Substitutions in an antibody Fv against a DUF2007 protein

The target is a DUF2007 domain-containing protein from Hyphomonadaceae: MEEIIRTNNAVELSVIDTRLTEAGIEHVVLDGFTSGMEGSIGAIPRRVLVFSEDKAAALALIEDVLKGE

The starting Fv is: VH: QVQLVQSGAEVKKPGSSVKVSCKASGYTSTRYAINWVRQAPGQGLEYLGIIYIRDGKTNYNEKFKGRVTITADKSTSTAYMELSSLRSEDTAVYYCARGLLFKPGLVVNFDVWGQGTMVTVSS VL: DVVMTQSPLSLPVTLGQPASISCRSSQSLVHSEAGNLLYWFQQRPGQSPRRLIYQADLRSSGVPDRFSGSGSGTDFTLKISRVEAEDVGVYYCMQALQFPDTFGQGTKLEIK

Here is the predicted structure of the unmutated complex.
């Protein structure tokens, strides 16, 4: 599975979940501490993952949210 | 569009078996496991076991001591739960629920449930 | 097995007032990648369970924002900021970290 966004904004997470669910795109939300790749401390953003074959479609559905990064 | 549709209500005698079906539609079933849960009248939820659709592997709650068998037919996208040696305390609504297989041994989401199947065990 | 303990088991609430339901687990529910594997389900009279909250604090699609989940490790809470008539039913927490998955006893929410 591949990451499509990192955010700690609950409103953004709710929008993403709704759009991916309505489009039938399977997704998982991971805790920021499980990554270790960023090496940061404190409020590490949550990560939304999709299957590799769905990544392009998922990114298109949340394009407006991604612009807010 | 995404749904789990279960077989109809059943009335059984003690000592017999019941087999409940759960047909999946509207999604790719091989990414998922099917969980089975029951609820006796006026009681809480009790977990029975799971089948991983991709490889057909199962795991069962030891409370049922080999009375539960869970199978799947990929060609029809249907999972089955069979409970044998029925007792009156097995009277319950039986539910199936999907869980997304994220990693081996880790199922998440539990977002869609079947409508339930009433099984009544009486003499 | 992980024991899940809900409190209260019966919750009469006046319309428009807040409600709070506690769920405690006999061991930590934190997964190294997924965080807290704790779910809240609503079961309206005569219906199947419906997922309200996943991973302790994430609201499912289509669930009103008056529902919120909180907590981590072993202590979790479901809150309804203003109870409405359609909220009548039984609420269950469930852990999915250690097989077999286990549920709390349920909290029956009623309008008094």
């Amino acid at each position: 599975m591949e990451e499509i966004i990192r955010t700690n904004n609950a409103v953004e997470l709710s929008v993403i979940d709704t759009r991916l669910t309505e489009a039938g795109i399977e997704h998982v939300v991971l805790d920021g501490f499980t990554s270790g790749m960023e090496g940061s401390i404190g409020a590490i953003p949550r990560r939304v993952l999709v299957f590799s074959e769905d990544k392009a479609a998922a990114l298109a559905l949340i394009e407006d949210v991604l612009k807010g990064e | 569009q995404v749904q789990l549709v279960q077989s109809g209500a059943e009335v059984k005698k003690p000592g017999s078996s019941v087999k409940v079906s759960c047909k999946a539609s509207g999604y790719t079933s091989t990414r998922y496991a099917i969980n089975w849960v029951r609820q006796a009248p006026g009681q809480g939820l009790e977990y029975l076991g799971i089948i991983y659709i991709r490889d057909g592997k199962t795991n069962y709650n030891e409370k049922f001591k080999g009375r539960v068998t869970i199978t799947a037919d990929k060609s029809t996208s249907t999972a089955y739960m069979e409970l044998s040696s029925l007792r009156s305390e097995d009277t319950a609504v039986y539910y199936c629920a999907r869980g997304l297989l994220f990693k081996p041994g880790l199922v998440v989401n539990f977002d869609v449930w079947g409508q339930g199947t009433m099984v009544t065990v009486s003499s | 097995d992980v024991v899940m303990t809900q409190s209260p088991l019966s919750l009469p609430v006046t319309l428009g007032q807040p409600a709070s339901i506690s769920c405690r687990s006999s061991q930590s529910l934190v997964h190294s990648e997924a965080g807290n594997l704790l779910y809240w389900f609503q079961q309206r009279p005569g219906q199947s369970p419906r997922r309200l909250i996943y991973q302790a604090d994430l609201r499912s699609s289509g669930v009103p924002d008056r529902f919120s989940g909180s907590g981590s490790g072993t202590d979790f809470t479901l809150k309804i900021s203003r109870v409405e008539a359609e909220d009548v039913g039984v609420y269950y927490c469930m852990q999915a970290l250690q097989f077999p998955d286990t549920f709390g006893q349920g909290t029956k929410l009623e309008i008094k």

Binder residues are marked HC (heavy chain) or LC (light chain) and numbered sequentially along each chain. Unmarked residues are the target's. Every structure and binding outcome here is computed, with nothing measured.

The site combines a hydrophobic patch (Met1, Val28, Leu30, Phe51) with acidic residues (Asp17, Glu26, Glu53, Asp54). Initially, HC Leu100 and HC Phe102 in CDR-H3 cover the patch, while HC Arg31 in CDR-H1 forms salt bridges with Glu26, Glu53 and Asp54. The LC meets Val29, Asp31, Arg46 and the helix bearing Asp17. Each variant is made from, and compared with, the working design, the best so far.

1. What follows from alanine in place of HC Leu100, leucine in place of HC Phe102 and tyrosine in place of HC Lys103? A large predicted loss. No reliable pose emerges, but shrinking both side chains that cover the hydrophobic patch is a plausible cause.

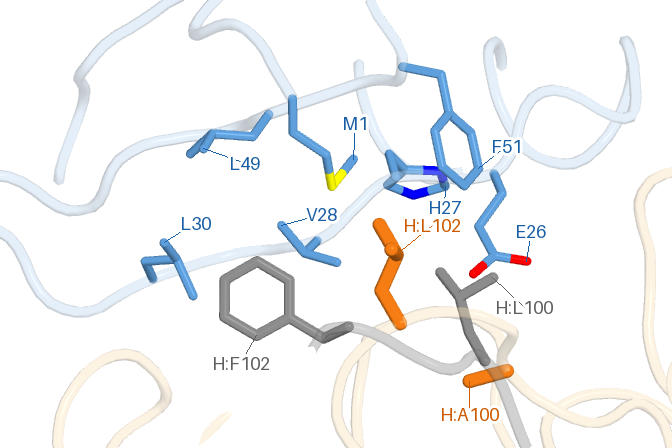
HC Leu102 and HC Ala100 near Val28, Leu30 and Phe51, with old side chains gray, new ones orange and target residues blue. These views use one predicted model apiece and draw its polar contacts as dashes; only those that persist from model to model count as bonds in the text.

2. What about proline in place of HC Phe102, glycine in place of LC Tyr54 and histidine in place of LC Gln55? This variant is predicted to bind far more weakly. Its placement is uncertain, but the substitutions endanger aromatic packing on the patch and hydrogen bonds to Asp17 and the Val29 backbone.

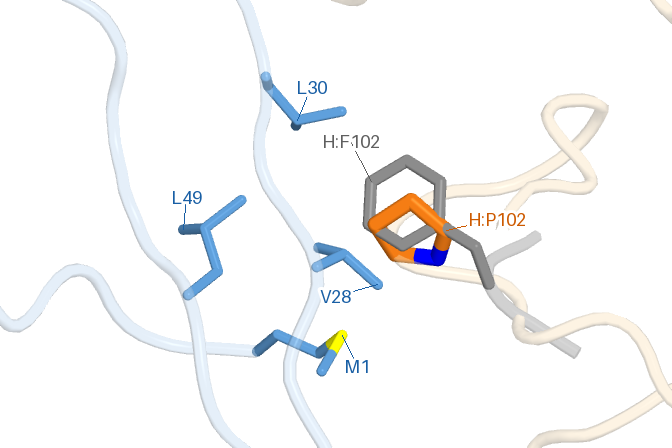
Proline in place of HC Phe102, near Met1, Val28 and Leu30.

3. How does the Fv fare with asparagine in place of HC Arg31 and glutamine in place of HC Arg98? The predicted effect is strongly negative. HC Arg98 has no stable target contact to lose, so removing the salt bridges of HC Arg31 may matter here, though no dependable pose confirms it.

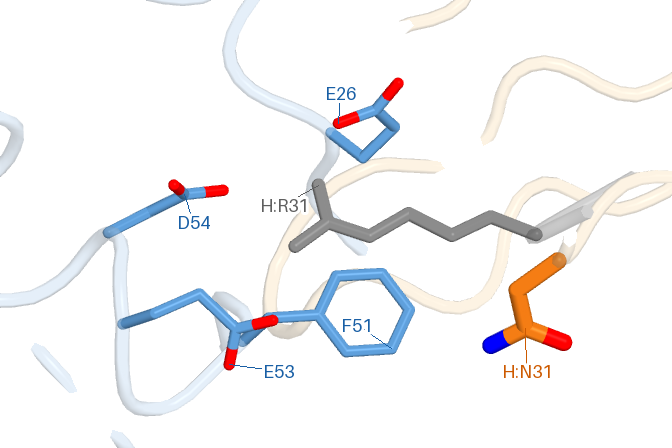
Asparagine in place of HC Arg31, overlaid on the earlier pose near Glu26, Glu53 and Asp54.

4. What if asparagine in place of HC Arg31 accompanies tryptophan in place of HC Phe102 and proline in place of HC Asp111? The combination is predicted to be beneficial and becomes the working design. HC Asn31 rests on Phe51 and Glu53 without salt bridges, HC Trp102 covers Val28 and Leu30, and HC Pro111 adds packing on Thr21. HC Thr28 and HC Ser29 gain hydrogen bonds to Ala23 and Asp54, while others to Glu26 and Asp17 disappear. A broader ring and one less carboxylate near an acidic surface may both help.

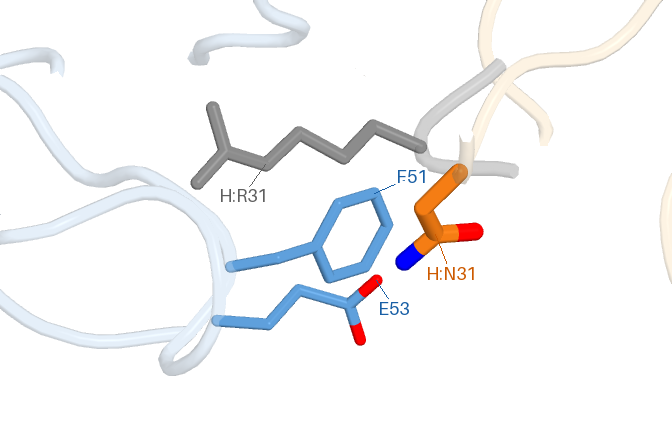
Asparagine in place of HC Arg31 near Phe51 and Glu53, with the old binder overlaid on the new pose.

5. What comes of methionine in place of HC Ile53, glutamine in place of HC Arg98 and threonine in place of LC Asp57? A predicted gain, and all three are kept. HC Arg98, by now salt-bridged to Glu26, gives way to an amide that hydrogen-bonds to and lies against that residue. LC Thr57 loses the Arg46 salt bridge, HC Met53 makes no lasting contact, and the new bonds to Ala23 and Asp54 vanish, so contacts explain the gain poorly. Both substitutions of variant 3 are now present, suggesting that their effect depends on context.

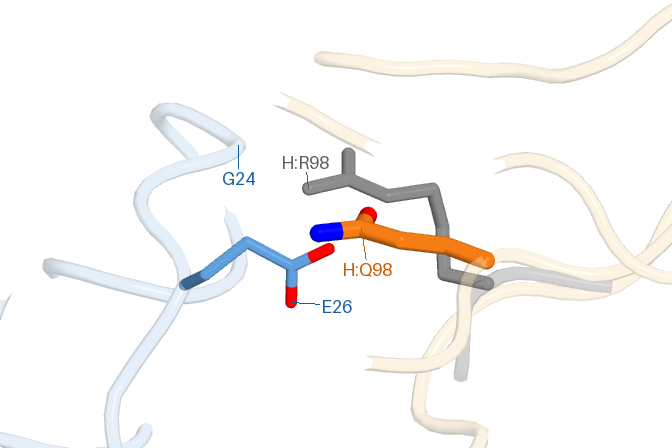
Glutamine in place of HC Arg98, beside Gly24 and Glu26.

6. What is the effect of phenylalanine in place of HC Tyr32, leucine in place of LC Ala34 and alanine in place of LC Ser60? It is predicted to be about neutral, and none is kept. HC Phe32 still lies against Glu26, and LC Ala60 still only grazes Asp17. LC Leu34 adds packing on Val28 and Leu30 without evident net benefit.

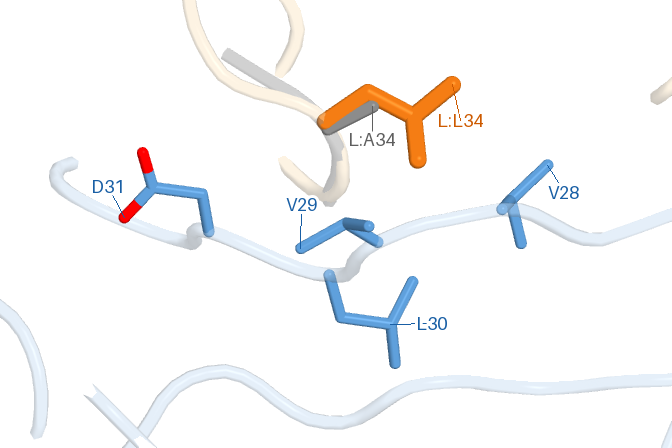
Leucine in place of LC Ala34, near Val28 and Leu30.

7. And serine in place of HC Tyr52, with leucine in place of LC Ala34? This variant is expected to be a stronger binder and becomes the working design. Neither HC residue 52, in CDR-H2, holds a target contact, and LC Leu34 only brushes Val28 through Asp31, as alanine does. HC Thr28, however, regains its Ala23 bonds and meets Ile25. Given variant 6, the serine may help indirectly, but it is never tested alone.

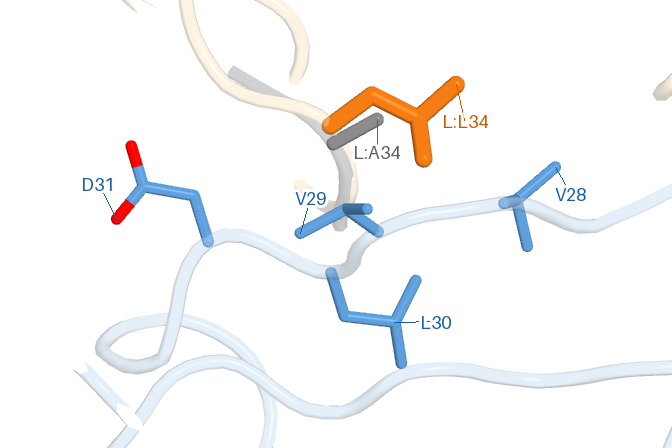
Leucine in place of LC Ala34, beside Val28 through Asp31.

8. What happens with leucine in place of HC Asn31, leucine in place of HC Pro111 and asparagine in place of HC Val112? They are predicted to be strongly deleterious. HC Leu31 leaves Phe51, HC Asn112 loses a faint Thr21 contact, and HC Thr28 loosens its hold. HC Leu111 still meets Thr21, but may lack proline's restraint on the loop.

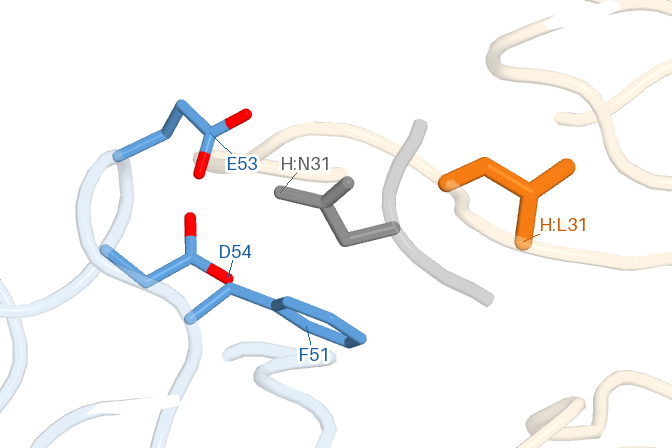
Leucine in place of HC Asn31, near Phe51, Glu53 and Asp54.

9. How about leucine in place of HC Ser29 and arginine in place of HC Trp102? A much weaker binder is expected. The pose is unresolved, but leucine cannot reproduce serine's hydrogen bond to Asp54, and arginine brings charge where tryptophan covers Met1 and Val28.

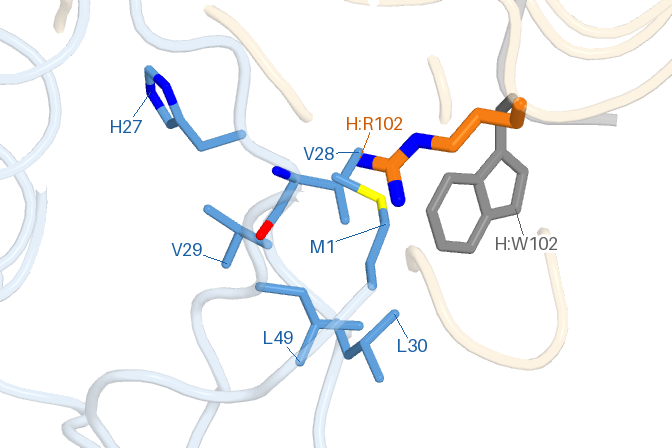
Arginine in place of HC Trp102, overlaid on the earlier pose near Met1, Val28 and Leu30.

10. What do arginines in place of HC Asn31, HC Gln98 and HC Trp102 do? They give a large predicted loss. Salt bridges form with Glu53 and Glu26, but HC Arg102 keeps only Met1, and HC Thr28 releases Ala23 and Ile25. Matching the target's charge apparently cannot compensate.

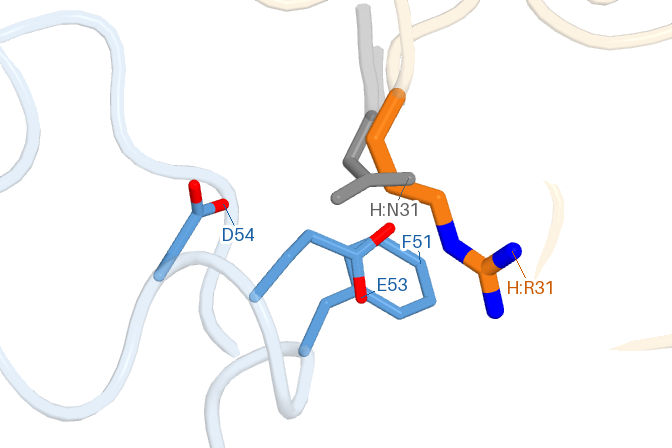
Arginine in place of HC Asn31, near Phe51, Glu53 and Asp54.

11. What if arginines in place of HC Asn31 and HC Gln98 come with phenylalanine in place of HC Trp102? With these starting residues restored, the Fv is predicted to bind far more weakly. HC Arg31 stays on Phe51, HC Arg98 pairs with Glu26, HC Phe102 trades Met1 for Leu30, and the Ala23 bonds break. Charge at HC 102 is thus probably not the whole explanation for variant 10.

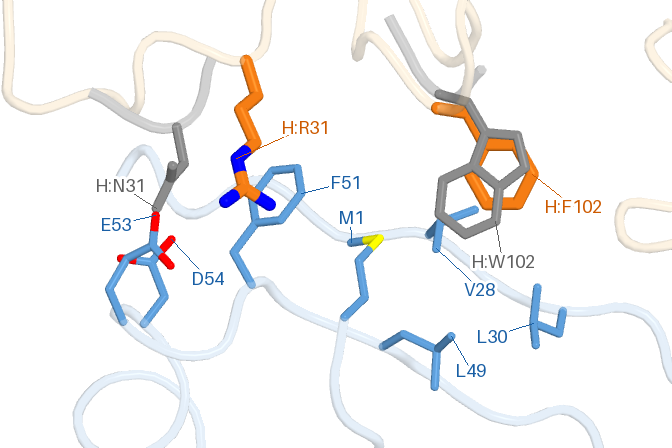
HC Phe102 and HC Arg31, near Val28, Leu30, Phe51 and Glu53.

12. What results from serine in place of HC Tyr27 and phenylalanine in place of HC Gly99? The predicted effect is sharply negative. Without a trustworthy pose, the reasons are tentative: serine removes the ring lying on Gly24, and phenylalanine may crowd CDR-H3 near Glu26.

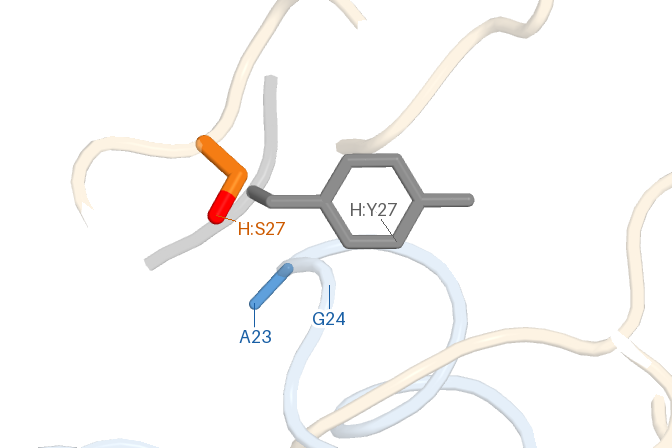
Serine in place of HC Tyr27, overlaid on the earlier pose near Ala23 and Gly24.

13. How does arginine in place of HC Gln98 fare with leucine in place of HC Trp102? The pair is predicted to be highly deleterious. The smaller leucine keeps Val28 but loses Met1. HC Arg98 engages Gly24 and Glu26 while the Ala23 bonds disappear again, so an added salt bridge seems insufficient.

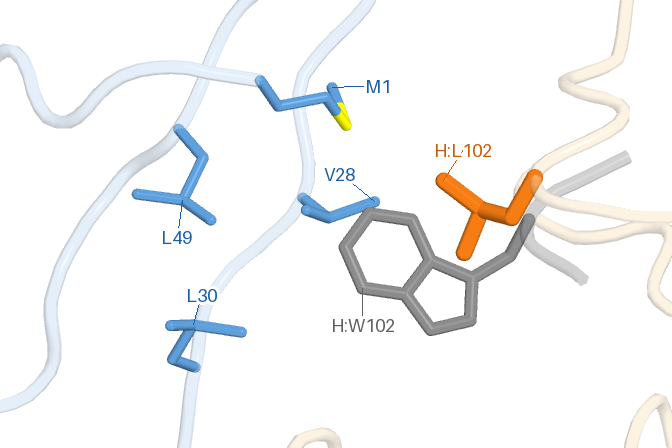
Leucine in place of HC Trp102, near Met1, Val28 and Leu30.

14. What about phenylalanine in place of HC Leu100, methionine in place of LC Glu33 and phenylalanine in place of LC Tyr54? The predicted loss is large. Both LC positions keep their contacts, and LC Met33 adds Leu30. HC Phe100 covers more of the patch but loses its backbone hydrogen bond to Glu26, and HC Asn109 loses its Glu26 bond too, as does LC Ser61 its bond to Asp17. The ring may displace these polar partners.

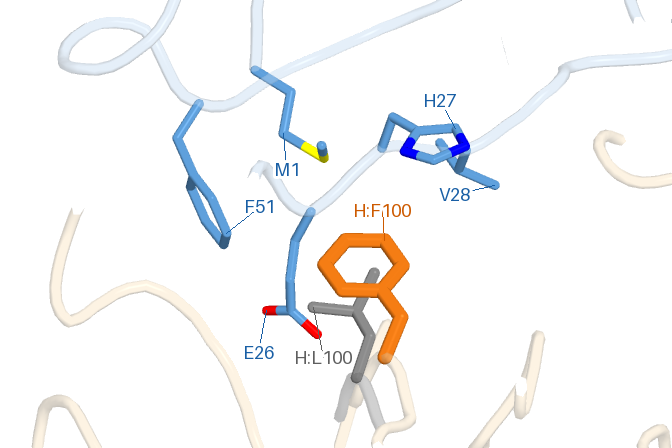
Phenylalanine in place of HC Leu100, among Met1, Glu26, Val28 and Phe51.

15. What if phenylalanine in place of HC Leu100 instead joins arginine in place of HC Asn31 and lysine in place of HC Arg54? This variant is predicted to bind more weakly. Both new basic residues pair with Glu53 and the ring packs widely, yet HC residues 98, 100 and 109 all lose their hydrogen bonds to Glu26. A new one from HC Ala33 apparently does not replace them.

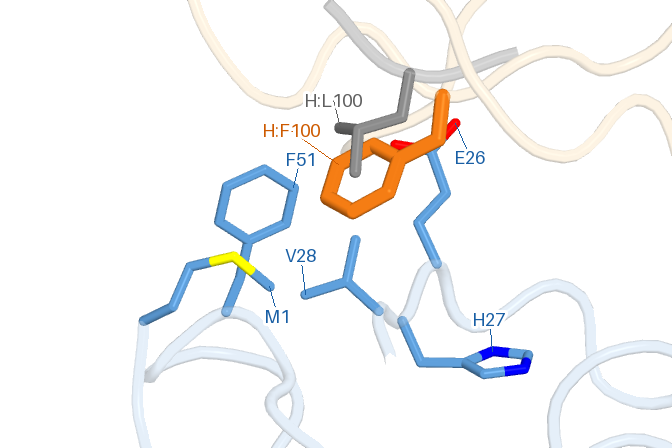
Phenylalanine in place of HC Leu100, near Glu26, His27 and Phe51.

16. What follows from alanine in place of HC Ser29, valine in place of HC Leu100 and isoleucine in place of LC Leu34? A weaker binder is expected. HC Ala29 exchanges the Asp54 bond for contact with Ile25, and LC Ile34 settles on Val28. HC Val100 retains Phe51, but the same three Glu26 bonds go, suggesting that shape matters here as well as hydrophobicity.

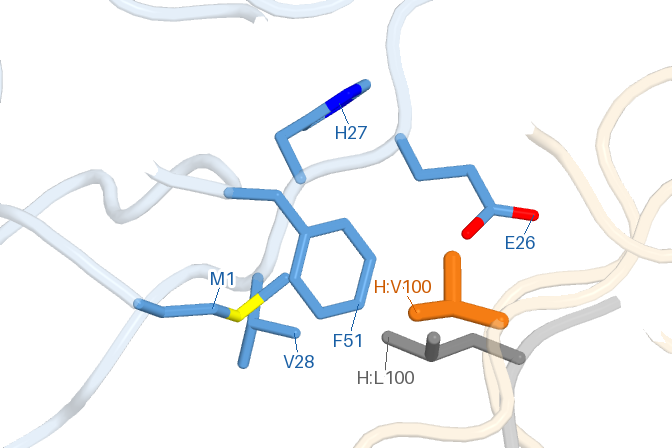
Valine in place of HC Leu100, near Glu26 and Phe51.

17. What comes of leucine in place of HC Arg54, arginine in place of LC Ser32 and histidine in place of LC Leu34? The predicted effect is strongly negative. The replaced residues touch the target lightly at most, and the variant cannot be placed reliably, so contacts leave this unexplained.

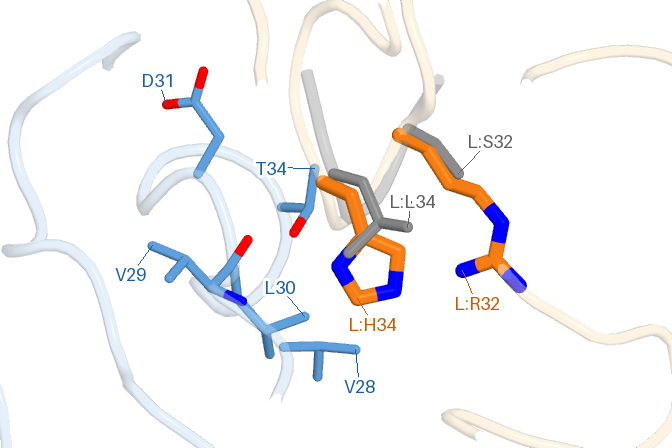
LC His34 and LC Arg32, overlaid on the earlier pose near Val28 through Asp31.

18. What happens with histidine in place of HC Tyr27 and glycine in place of HC Val112? The Fv is predicted to bind much more weakly. HC His27 still lies on Gly24, but HC Gly112 loses the faint Thr21 contact and HC Asn109 releases Glu26. Glycine may make the base of CDR-H3 too flexible.

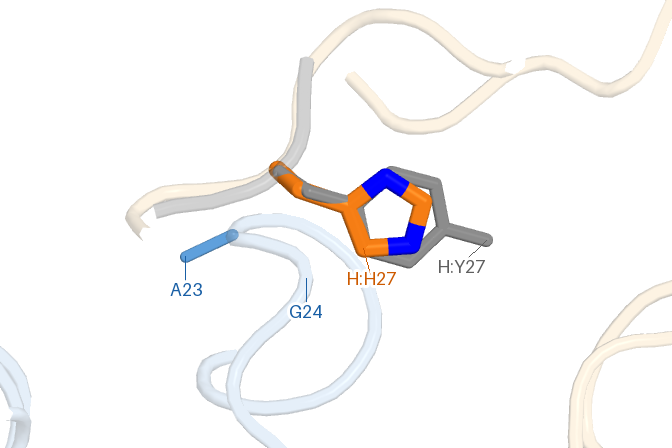
Histidine in place of HC Tyr27, beside Ala23 and Gly24.

The best design overall is variant 7, which carries the substitutions of variants 4, 5 and 7. It is predicted to bind far more tightly than the start, with moderate confidence in its modelled interface: VH: QVQLVQSGAEVKKPGSSVKVSCKASGYTSTNYAINWVRQAPGQGLEYLGIISMRDGKTNYNEKFKGRVTITADKSTSTAYMELSSLRSEDTAVYYCAQGLLWKPGLVVNFPVWGQGTMVTVSS VL: DVVMTQSPLSLPVTLGQPASISCRSSQSLVHSELGNLLYWFQQRPGQSPRRLIYQATLRSSGVPDRFSGSGSGTDFTLKISRVEAEDVGVYYCMQALQFPDTFGQGTKLEIK

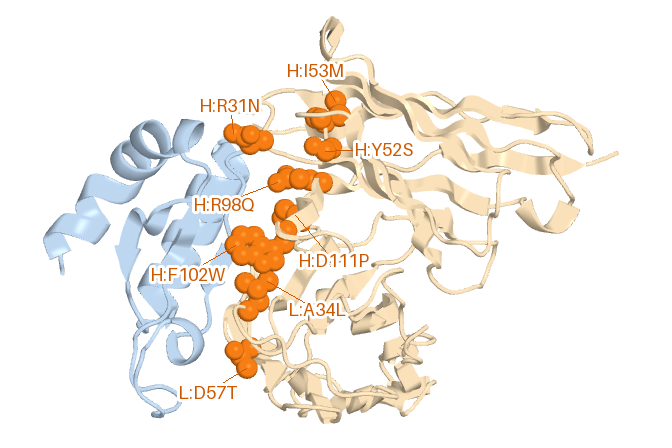
The final complex, with the target pale blue, the binder pale orange and substituted side chains as orange spheres.

The predictions favor hydrophobic cover for the patch, with tryptophan at HC 102 on Met1 and Val28 and leucine at HC 100 on Phe51. They also favor neutral hydrogen-bond donors around Glu26, namely HC Gln98, HC Asn109 and the HC Leu100 backbone. Small polar residues suit CDR-H1, with HC Thr28 at Ala23, HC Ser29 at Asp54 and HC Asn31 on Phe51, while the rings of HC Tyr27 and HC Pro111 rest on Gly24 and Thr21. On the LC side, Asp17 takes a salt bridge from LC Arg51, and Val29 a backbone hydrogen bond from LC Gln55 and packing from LC Leu58.

Because substitutions always come in groups, these preferences are inferences. The predictions argue against replacing HC Trp102, resizing HC Leu100, loosening the base of CDR-H3, and adding arginines merely because the target is acidic.